# Nanobody substitutions against a helical patch on a plant protein

The surface covered by this nanobody was largely helical, mixing nonpolar side chains with acidic ones. It belongs to an argininosuccinate lyase C-terminal domain-containing protein from Mesangiospermae, and the sequence may represent just one domain. Nothing here was measured: every structure and every effect on binding is a prediction.

Target sequence: MGDSSASYIHLVHHLIEECIIFNMSKEECMETLSKHANIKPIITSTVWKELEKENREFFEAYTKSREAGSSEMVTKQRIQKMLFDLTQSGDNSTTTDDDGDESESDD

Starting nanobody: QVQLQESGGGLVQPGGSLRLSCAASGSISTIFYVGWYRQAPGKQREPVAISRRFGDTEYAEPVKGRFTISRDNAQNKVYLQMNSLKPEDTAVYYCWLSDLLGGTESWGQGTQVTVSS

Structure prediction before any mutation:
Amino acid sequence: MGDSSASYIHLVHHLIEECIIFNMSKEECMETLSKHANIKPIITSTVWKELEKENREFFEAYTKSREAGSSEMVTKQRIQKMLFDLTQSGDNSTTTDDDGDESESDD
Amino acid sequence: QVQLQESGGGLVQPGGSLRLSCAASGSISTIFYVGWYRQAPGKQREPVAISRRFGDTEYAEPVKGRFTISRDNAQNKVYLQMNSLKPEDTAVYYCWLSDLLGGTESWGQGTQVTVSS
Repeated sequence: MGDSSASYIHLVHHLIEECIIFNMSKEECMETLSKHANIKPIITSTVWKELEKENREFFEAYTKSREAGSSEMVTKQRIQKMLFDLTQSGDNSTTTDDDGDESESDD
Repeated sequence: QVQLQESGGGLVQPGGSLRLSCAASGSISTIFYVGWYRQAPGKQREPVAISRRFGDTEYAEPVKGRFTISRDNAQNKVYLQMNSLKPEDTAVYYCWLSDLLGGTESWGQGTQVTVSS
């Protein structure tokens, strides 16, 4: 019961996190998810507002950082690469005994 | 700058479990990423588990299904539950956190985990 609605909300949470990683405002996130994931903007807005309510200090810092225009692209790209590597490590670590040295030595 | 201190490492037999803890010296209320890395002898430090702020977690393939990252916001702590440990999990484990934009990044001192029969 309710797992399809819960799964959909979980997807929306996940996609909002991606938008935040890409430094989007709520409005940019609403537009992007509507255009590329067919999520109604009202659903995105509702979930965003709930996240704000539960994470006030984080969102205050996030909004302040966005308005300051600070670009920490190098660190952000490094963190995103790290997350990508965790998700895609099968390509770089094709065996379970792989130490990761072989794949990371290409870097 | 938040200081991080790990604990909970030690010697354990294959198949055993350990729970690593990481205590932060200050509030982690604005931190977006928390994670654990490990470094085995002679190897580069590698990511093990990373948690994003709103619940998404990612795990290195060799630890999926065996390790679980979590955090306790009230106590400013991050945890790594490690189950079904294997000798290849032997490493120094480091706690890590970062804000979203990378202005603040902190590493712990490391805790040794040794899995040996």

Numbering runs sequentially along each chain, not by an antibody scheme, and all substitutions are in the binder.

In the starting design, the first lead, binder Phe54 in CDR2 nestled among target Glu17, Ile20, Leu51, Asn55, Phe58 and Phe59. Nearby, binder Arg52 formed a salt bridge with target Glu18. CDR1 laid Phe32 against target Glu17, Ile21 and Phe58, while CDR3 brought Leu100 to target Ile20, Ile21 and Tyr62.

## Design 1: Ser29→Asn

Ser29→Asn in CDR1 left predicted affinity about the same. Both small polar side chains lay against target Glu57 and hydrogen-bonded to it. The starting design remained the current lead.

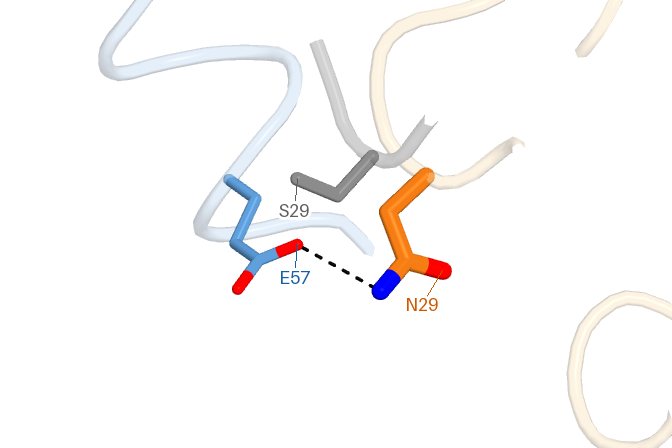
Ser29→Asn beside target Glu57, with the old side chain in gray, the new one in orange and the target in blue. In every panel, a dashed line is a polar contact in that particular model; the text goes by what most predictions agree on, which may be fewer bonds.

## Design 2: Phe54→Tyr/Asp99→Glu

With Phe54→Tyr/Asp99→Glu, the nanobody was far less likely to bind, by the model, and could not be placed reliably. Binder Asp99 had only grazed target Ile79, whereas Phe54 had filled a mostly nonpolar pocket. Burying a hydroxyl there may be costly, though this pair did not separate the two substitutions.

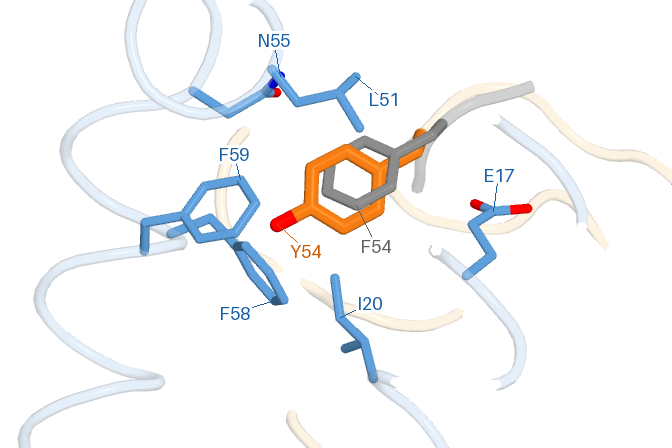
Phe54→Tyr laid onto the earlier pose, among target Glu17, Ile20, Leu51, Asn55, Phe58 and Phe59.

## Design 3: Arg52→Ser/Leu101→Phe

Predicted affinity was far lower for Arg52→Ser/Leu101→Phe, and no dependable pose emerged. Serine is too short and lacks the charge to replace arginine's salt bridge with target Glu18. Binder Leu101 had only skimmed target Ser65 and Glu72, but a bulkier ring there could also have contributed.

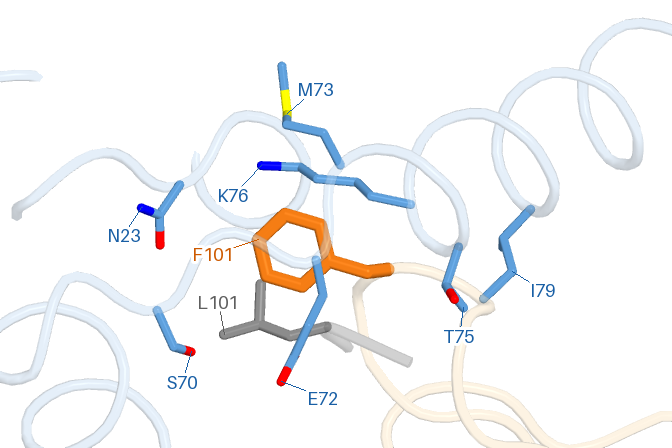
Leu101→Phe laid onto the earlier pose, near target Glu72, Met73, Lys76 and Ile79.

## Design 4: Ser29→Asn/Asp56→Tyr/Glu58→Tyr/Gly103→Asn

These four substitutions raised predicted affinity, and the design became the current lead. In CDR2, Asp56 had hydrogen-bonded to target His14 while sitting close to the like-charged target Glu17. Tyr56 rested on that histidine without the charge, the pose shifted, and binder Arg52 gained a salt bridge with target Glu17.

Binder Asn29 kept the bond to target Glu57. Binder Tyr58 and Asn103 made no lasting contacts, where their predecessors had met target Leu86 and, faintly, Glu72. Relief of charge repulsion is a plausible reason for the gain, but it was not isolated.

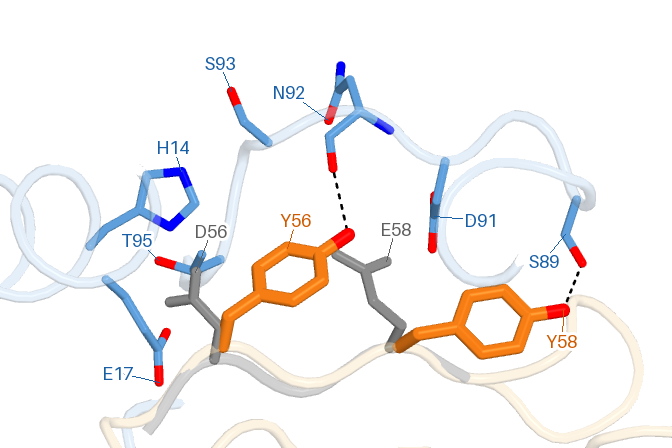
Asp56→Tyr/Glu58→Tyr with target residues including His14 and Glu17, the old binder laid onto the new pose.

## Design 5: Arg53→Ile/Asn103→Ser

Arg53→Ile/Asn103→Ser made binding more likely, by the model, and both were carried into the current lead. Ile53 in CDR2 gave up arginine's hydrogen bonds to target Glu17 and Asn55 but stayed against target Phe58. Binder residue 103 still had no steady partner.

Elsewhere, binder Thr30 reached target Phe58, binder Phe32 reached target Ile20, and the backbone of binder Gly55 bonded to target Glu17, although binder Asn29 let go of target Glu57. Broader nonpolar packing may have outweighed the lost bonds.

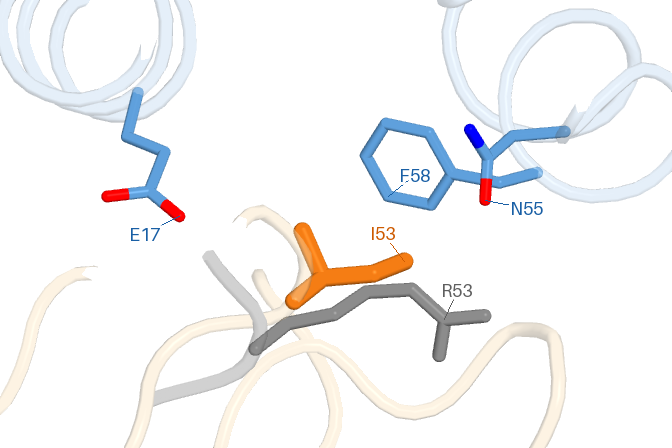
Arg53→Ile with target Glu17, Asn55 and Phe58.

## Design 6: Thr30→Ile/Tyr33→Asp/Tyr56→Lys/Tyr58→Phe

This combination had far lower predicted affinity and no trustworthy pose. In the current lead, binder Thr30 touched target Glu57 and Phe58, and the three tyrosines lay on target Ile79, His14 and the Leu83–Leu86 pair, respectively. Replacing two aromatic rings with charges may have spoiled that packing.

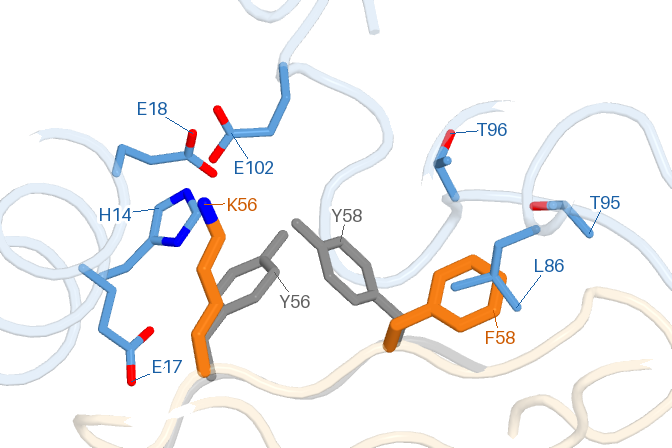
Tyr56→Lys/Tyr58→Phe laid onto the earlier pose, near target His14, Glu17, Glu18 and Leu86.

## Design 7: Phe32→Tyr/Phe54→Leu

By the model, Phe32→Tyr/Phe54→Leu was far less likely to bind. In a shifted pose, binder Tyr32 hydrogen-bonded to target Glu17 but left target Ile20. The smaller Leu54 no longer reached target Ile20 or Leu51, and its backbone bond moved from target Glu17 to His13. Both positions thus lost nonpolar contact.

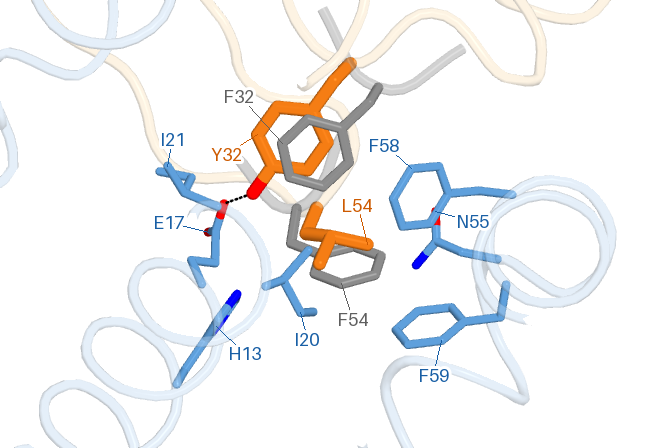
Phe32→Tyr/Phe54→Leu among target His13, Glu17, Ile20, Ile21 and Phe58.

## Design 8: Phe54→His/Gly102→Gln

Predicted affinity fell steeply with Phe54→His/Gly102→Gln, and the binding geometry was uncertain. Histidine is more polar than phenylalanine and probably suited the pocket poorly. However, binder Gly102 in CDR3 had made a backbone hydrogen bond to target Arg78, so either substitution could have mattered.

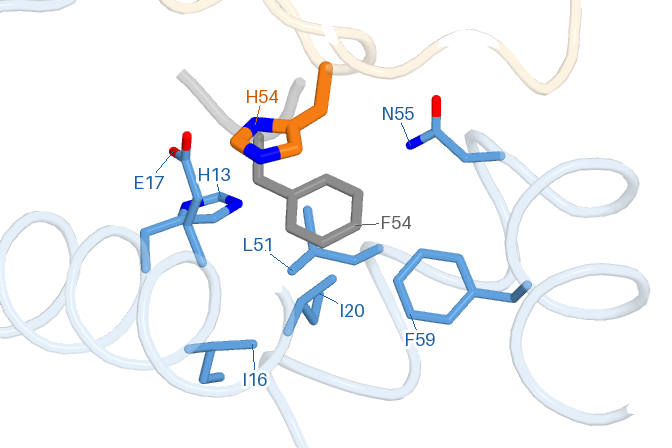
Phe54→His among target Ile16, Glu17, Ile20, Leu51 and Phe59.

## Design 9: Phe32→Tyr

Phe32→Tyr alone gave far lower predicted affinity. The tyrosine again gained a hydrogen bond to target Glu17 and lost target Ile20. Binder Phe54 also lost that isoleucine, and binder Gly55 lost its bond to target Glu17. One hydroxyl apparently unsettled two loops, so the result of design 7 cannot be pinned on its leucine.

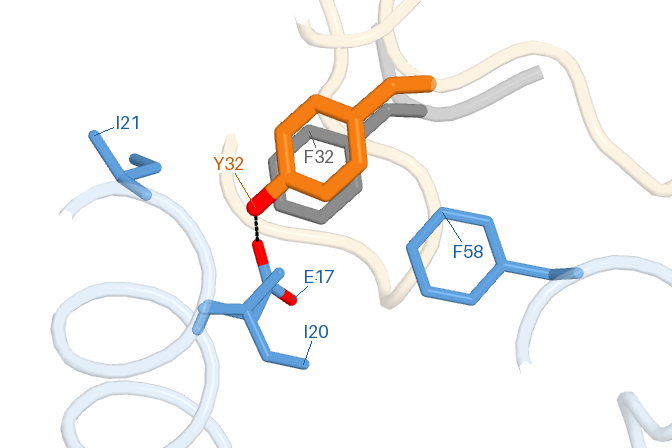
Phe32→Tyr with target Glu17, Ile20, Ile21 and Phe58.

## Design 10: Asn29→Leu/Tyr33→His/Tyr58→Phe/Tyr59→Asn

Together these made binding far less likely, by the model, with no reliable placement. Binder Asn29 and Tyr59 had made little or no contact, while binder Tyr33 and Tyr58 had covered target Ile79, Leu83 and Leu86. Those contacts did not single out a cause.

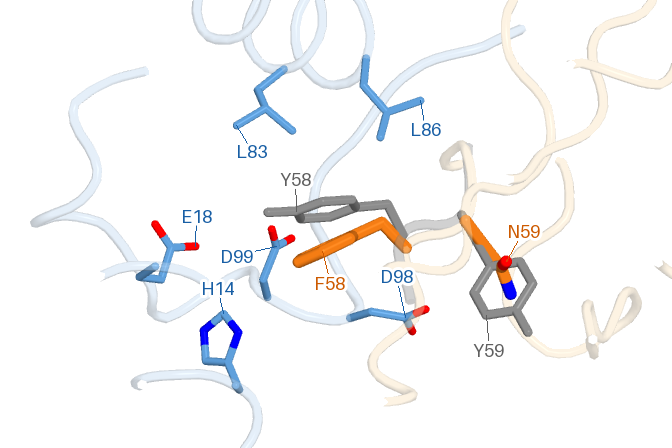
Tyr58→Phe/Tyr59→Asn laid onto the earlier pose, near target His14, Glu18, Leu83 and Leu86.

## Design 11: Ile53→Glu/Thr57→Ser

For Ile53→Glu/Thr57→Ser, predicted affinity was much lower and the pose unresolved. Binder Thr57 had merely brushed target Asp98. Glutamate is the likelier cause, since it put a negative charge where isoleucine had met target Phe58, near the acidic target Glu17.

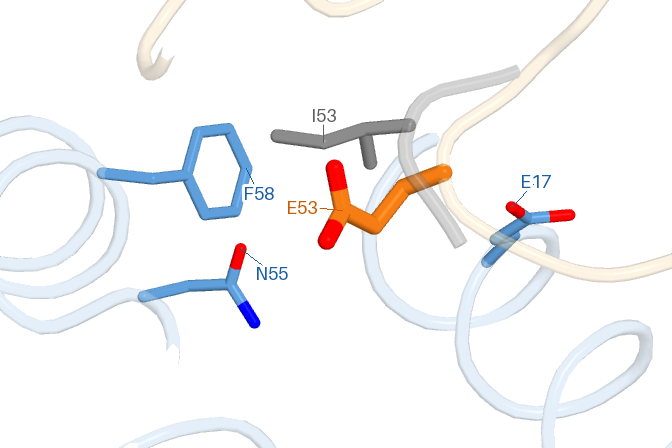
Ile53→Glu laid onto the earlier pose, with target Glu17, Asn55 and Phe58.

## Design 12: Phe32→Tyr/Arg52→Lys/Gly55→Arg/Glu105→Tyr

This set was far less likely to bind, by the model, and yielded no convincing complex. It included Phe32→Tyr, already costly alone. It also replaced the arginine bridging target Glu17 and Glu18, the glycine bonded to target Glu17, and a glutamate grazing target Arg78. Their separate effects remained unknown.

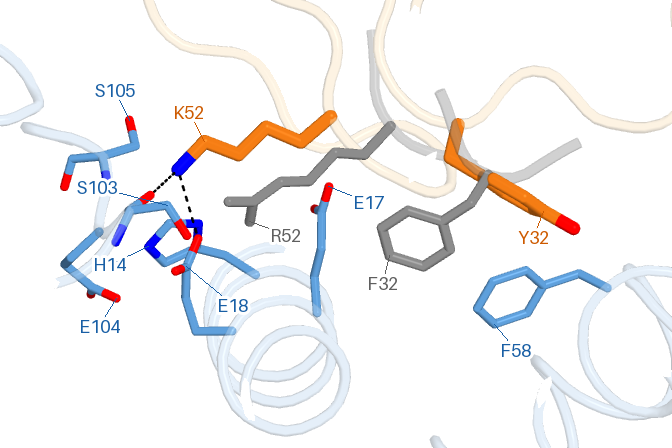
Arg52→Lys and Phe32→Tyr with target His14, Glu17, Glu18 and Phe58.

## Design 13: Phe54→Met/Tyr56→Ser

Predicted affinity was essentially unchanged by Phe54→Met/Tyr56→Ser, so the current lead stayed. Flexible, nonpolar Met54 kept most pocket contacts, including target Ile20 and Leu51. Binder Ser56 traded ring packing for hydrogen bonds to target His14 and Glu17, and binder Asn29 and Arg52 gained bonds to target Glu57 and Gln80. Methionine seemed tolerable, although these bonds may have offset a cost.

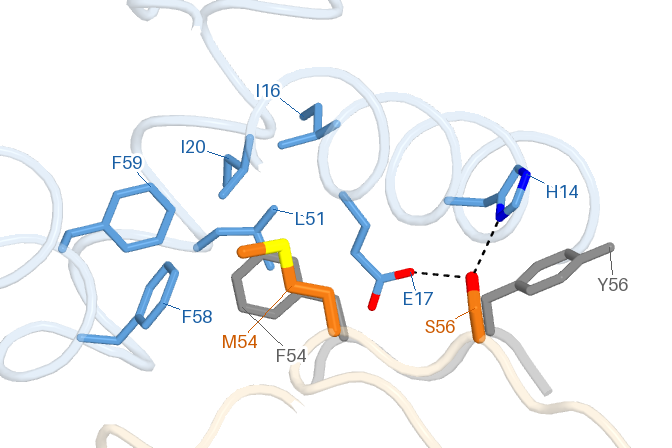
Phe54→Met/Tyr56→Ser among target His14, Glu17, Ile20, Leu51 and Phe58.

## Design 14: Phe54→Tyr

On its own, Phe54→Tyr sharply lowered predicted affinity and left no credible pose. This isolated a substitution from design 2. The pocket lined by target Ile20, Leu51, Phe58 and Phe59 probably lacked the room or a suitable partner for a hydroxyl.

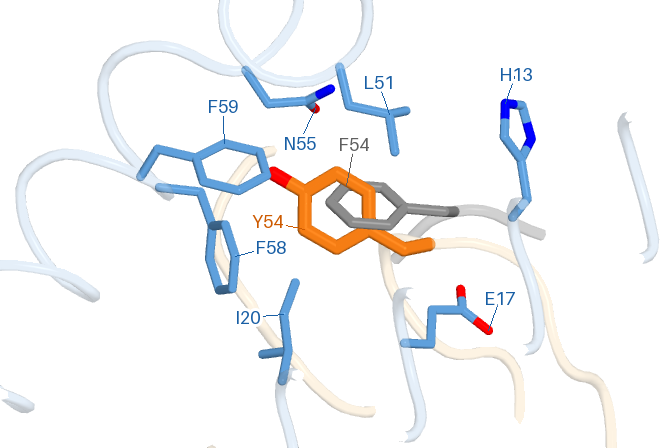
Phe54→Tyr laid onto the earlier pose, among target Ile20, Leu51, Asn55, Phe58 and Phe59.

## Design 15: Gly102→Arg

Gly102→Arg gave higher predicted affinity and became the current lead. The backbone bond to target Arg78 disappeared, and the arginine found no steady partner. Instead the pose shifted: binder Phe54 reached target Ile16, binder Leu101 reached target Phe58, and binder Asn29 bonded again to target Glu57, while binder Leu100 left target Tyr62. The benefit seemed indirect, perhaps because replacing a flexible glycine reshaped CDR3.

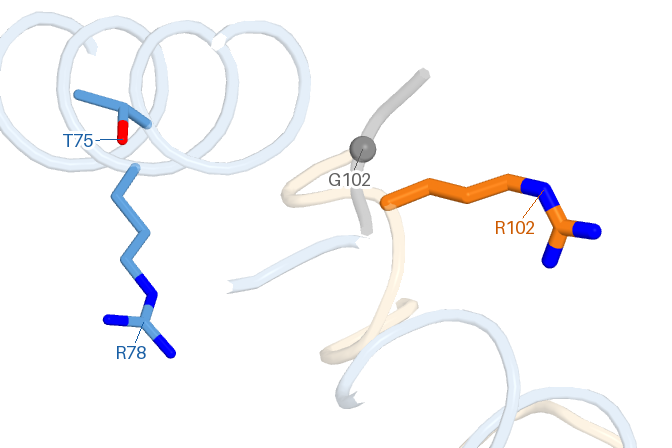
Gly102→Arg with target Thr75 and Arg78.

## Design 16: Tyr33→Glu/Gly55→Asn/Tyr56→Ile/Leu101→Val

Binding became far less likely with these four, by the model. Binder Val101 preserved contact with target Phe58, Ala61 and Tyr62, and binder Ile56 spread across target His10, His13, His14 and Glu17. Binder residue 33 had little contact either way. However, binder Asn55 lacked glycine's backbone bond to target Glu17, and binder Phe54 lost target Ile16. The CDR2 turn may need glycine, though that was not tested alone.

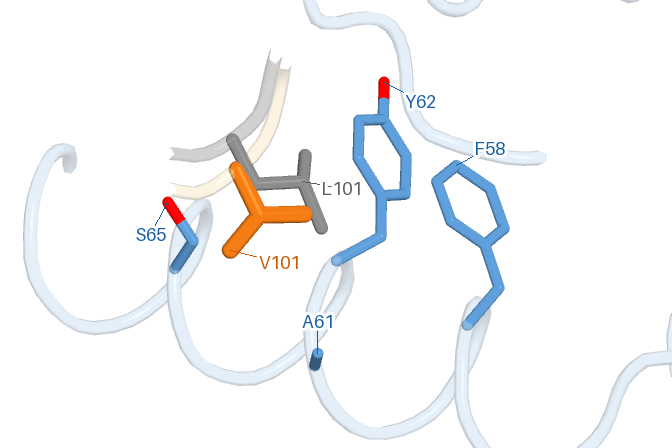
Leu101→Val with target Phe58, Ala61, Tyr62 and Ser65.

## Design 17: Tyr56→Gly/Leu101→Tyr

Tyr56→Gly/Leu101→Tyr brought a large drop in predicted affinity. Binder Gly56 made a backbone bond to target Glu17 but had no side chain to cover target His14. As the pose shifted, binder Tyr101 left target Phe58, Ala61 and Tyr62, bonding to target Ser65 and leaning on Gln77. New hydrogen bonds apparently did not repay the lost packing.

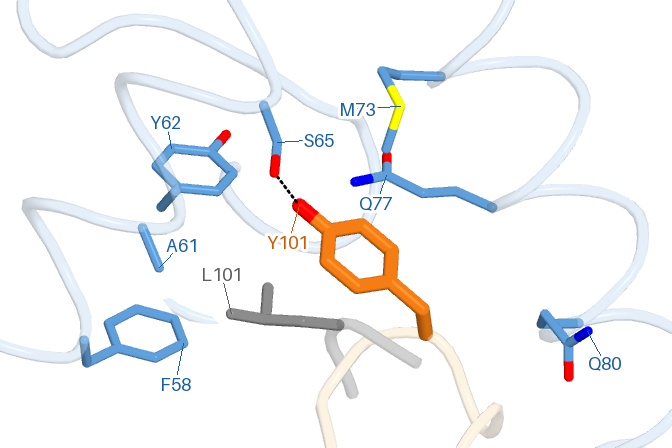
Leu101→Tyr with target Phe58, Ala61, Tyr62, Ser65 and Gln77.

## Design 18: Leu101→Ile/Glu105→Asp

Leu101→Ile/Glu105→Asp was about as likely to bind as the current lead, by the model, and was not carried forward. Despite a shift in pose, the similarly sized isoleucine covered target Phe58, Ala61 and Tyr62 as leucine had. Neither acid at binder position 105 made a lasting contact.

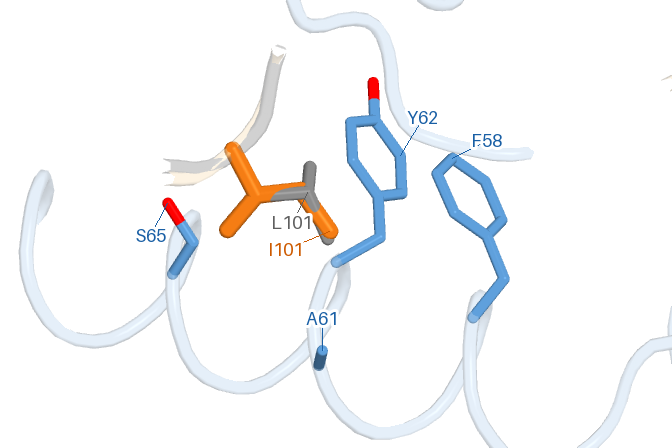
Leu101→Ile with target Phe58, Ala61, Tyr62 and Ser65, the old binder laid onto the new pose.

## The overall best design

Design 15 was the best, with a confidently modelled interface and far higher predicted affinity than the start. It carried Ser29→Asn/Arg53→Ile/Asp56→Tyr/Glu58→Tyr/Gly102→Arg/Gly103→Ser.

Its sequence: QVQLQESGGGLVQPGGSLRLSCAASGSINTIFYVGWYRQAPGKQREPVAISRIFGYTYYAEPVKGRFTISRDNAQNKVYLQMNSLKPEDTAVYYCWLSDLLRSTESWGQGTQVTVSS

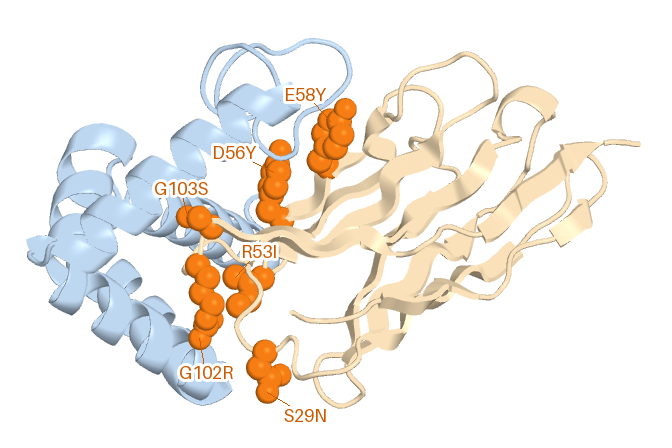
The whole final complex, with the target in pale blue, the binder in pale orange and side chains that differ from the start as orange spheres.

## What this target wants from a binder

The predictions favored a nonpolar core: binder Phe54 in the pocket around target Ile16, Ile20, Leu51 and Phe59, and binder Phe32 across target Ile20, Ile21 and Phe58. Methionine at binder position 54 was tolerated alongside Ser56. Target Phe58 was further enclosed by binder Thr30, Ile53 and a leucine or isoleucine at 101.

Around that core, they favored binder Arg52 against target Glu18, the backbone of binder Gly55 bonded to target Glu17, and an uncharged tyrosine or serine at 56 facing target His14. Serine or asparagine at binder position 29 suited target Glu57, and binder Arg102 helped without steady contact.

The clearest thing to avoid was tyrosine at binder position 32 or 54. Less certainly, because they were only tested in combination, the predictions disfavored acids at 53 or 56, replacing Arg52 or Gly55, and trading core packing for extra hydrogen bonds.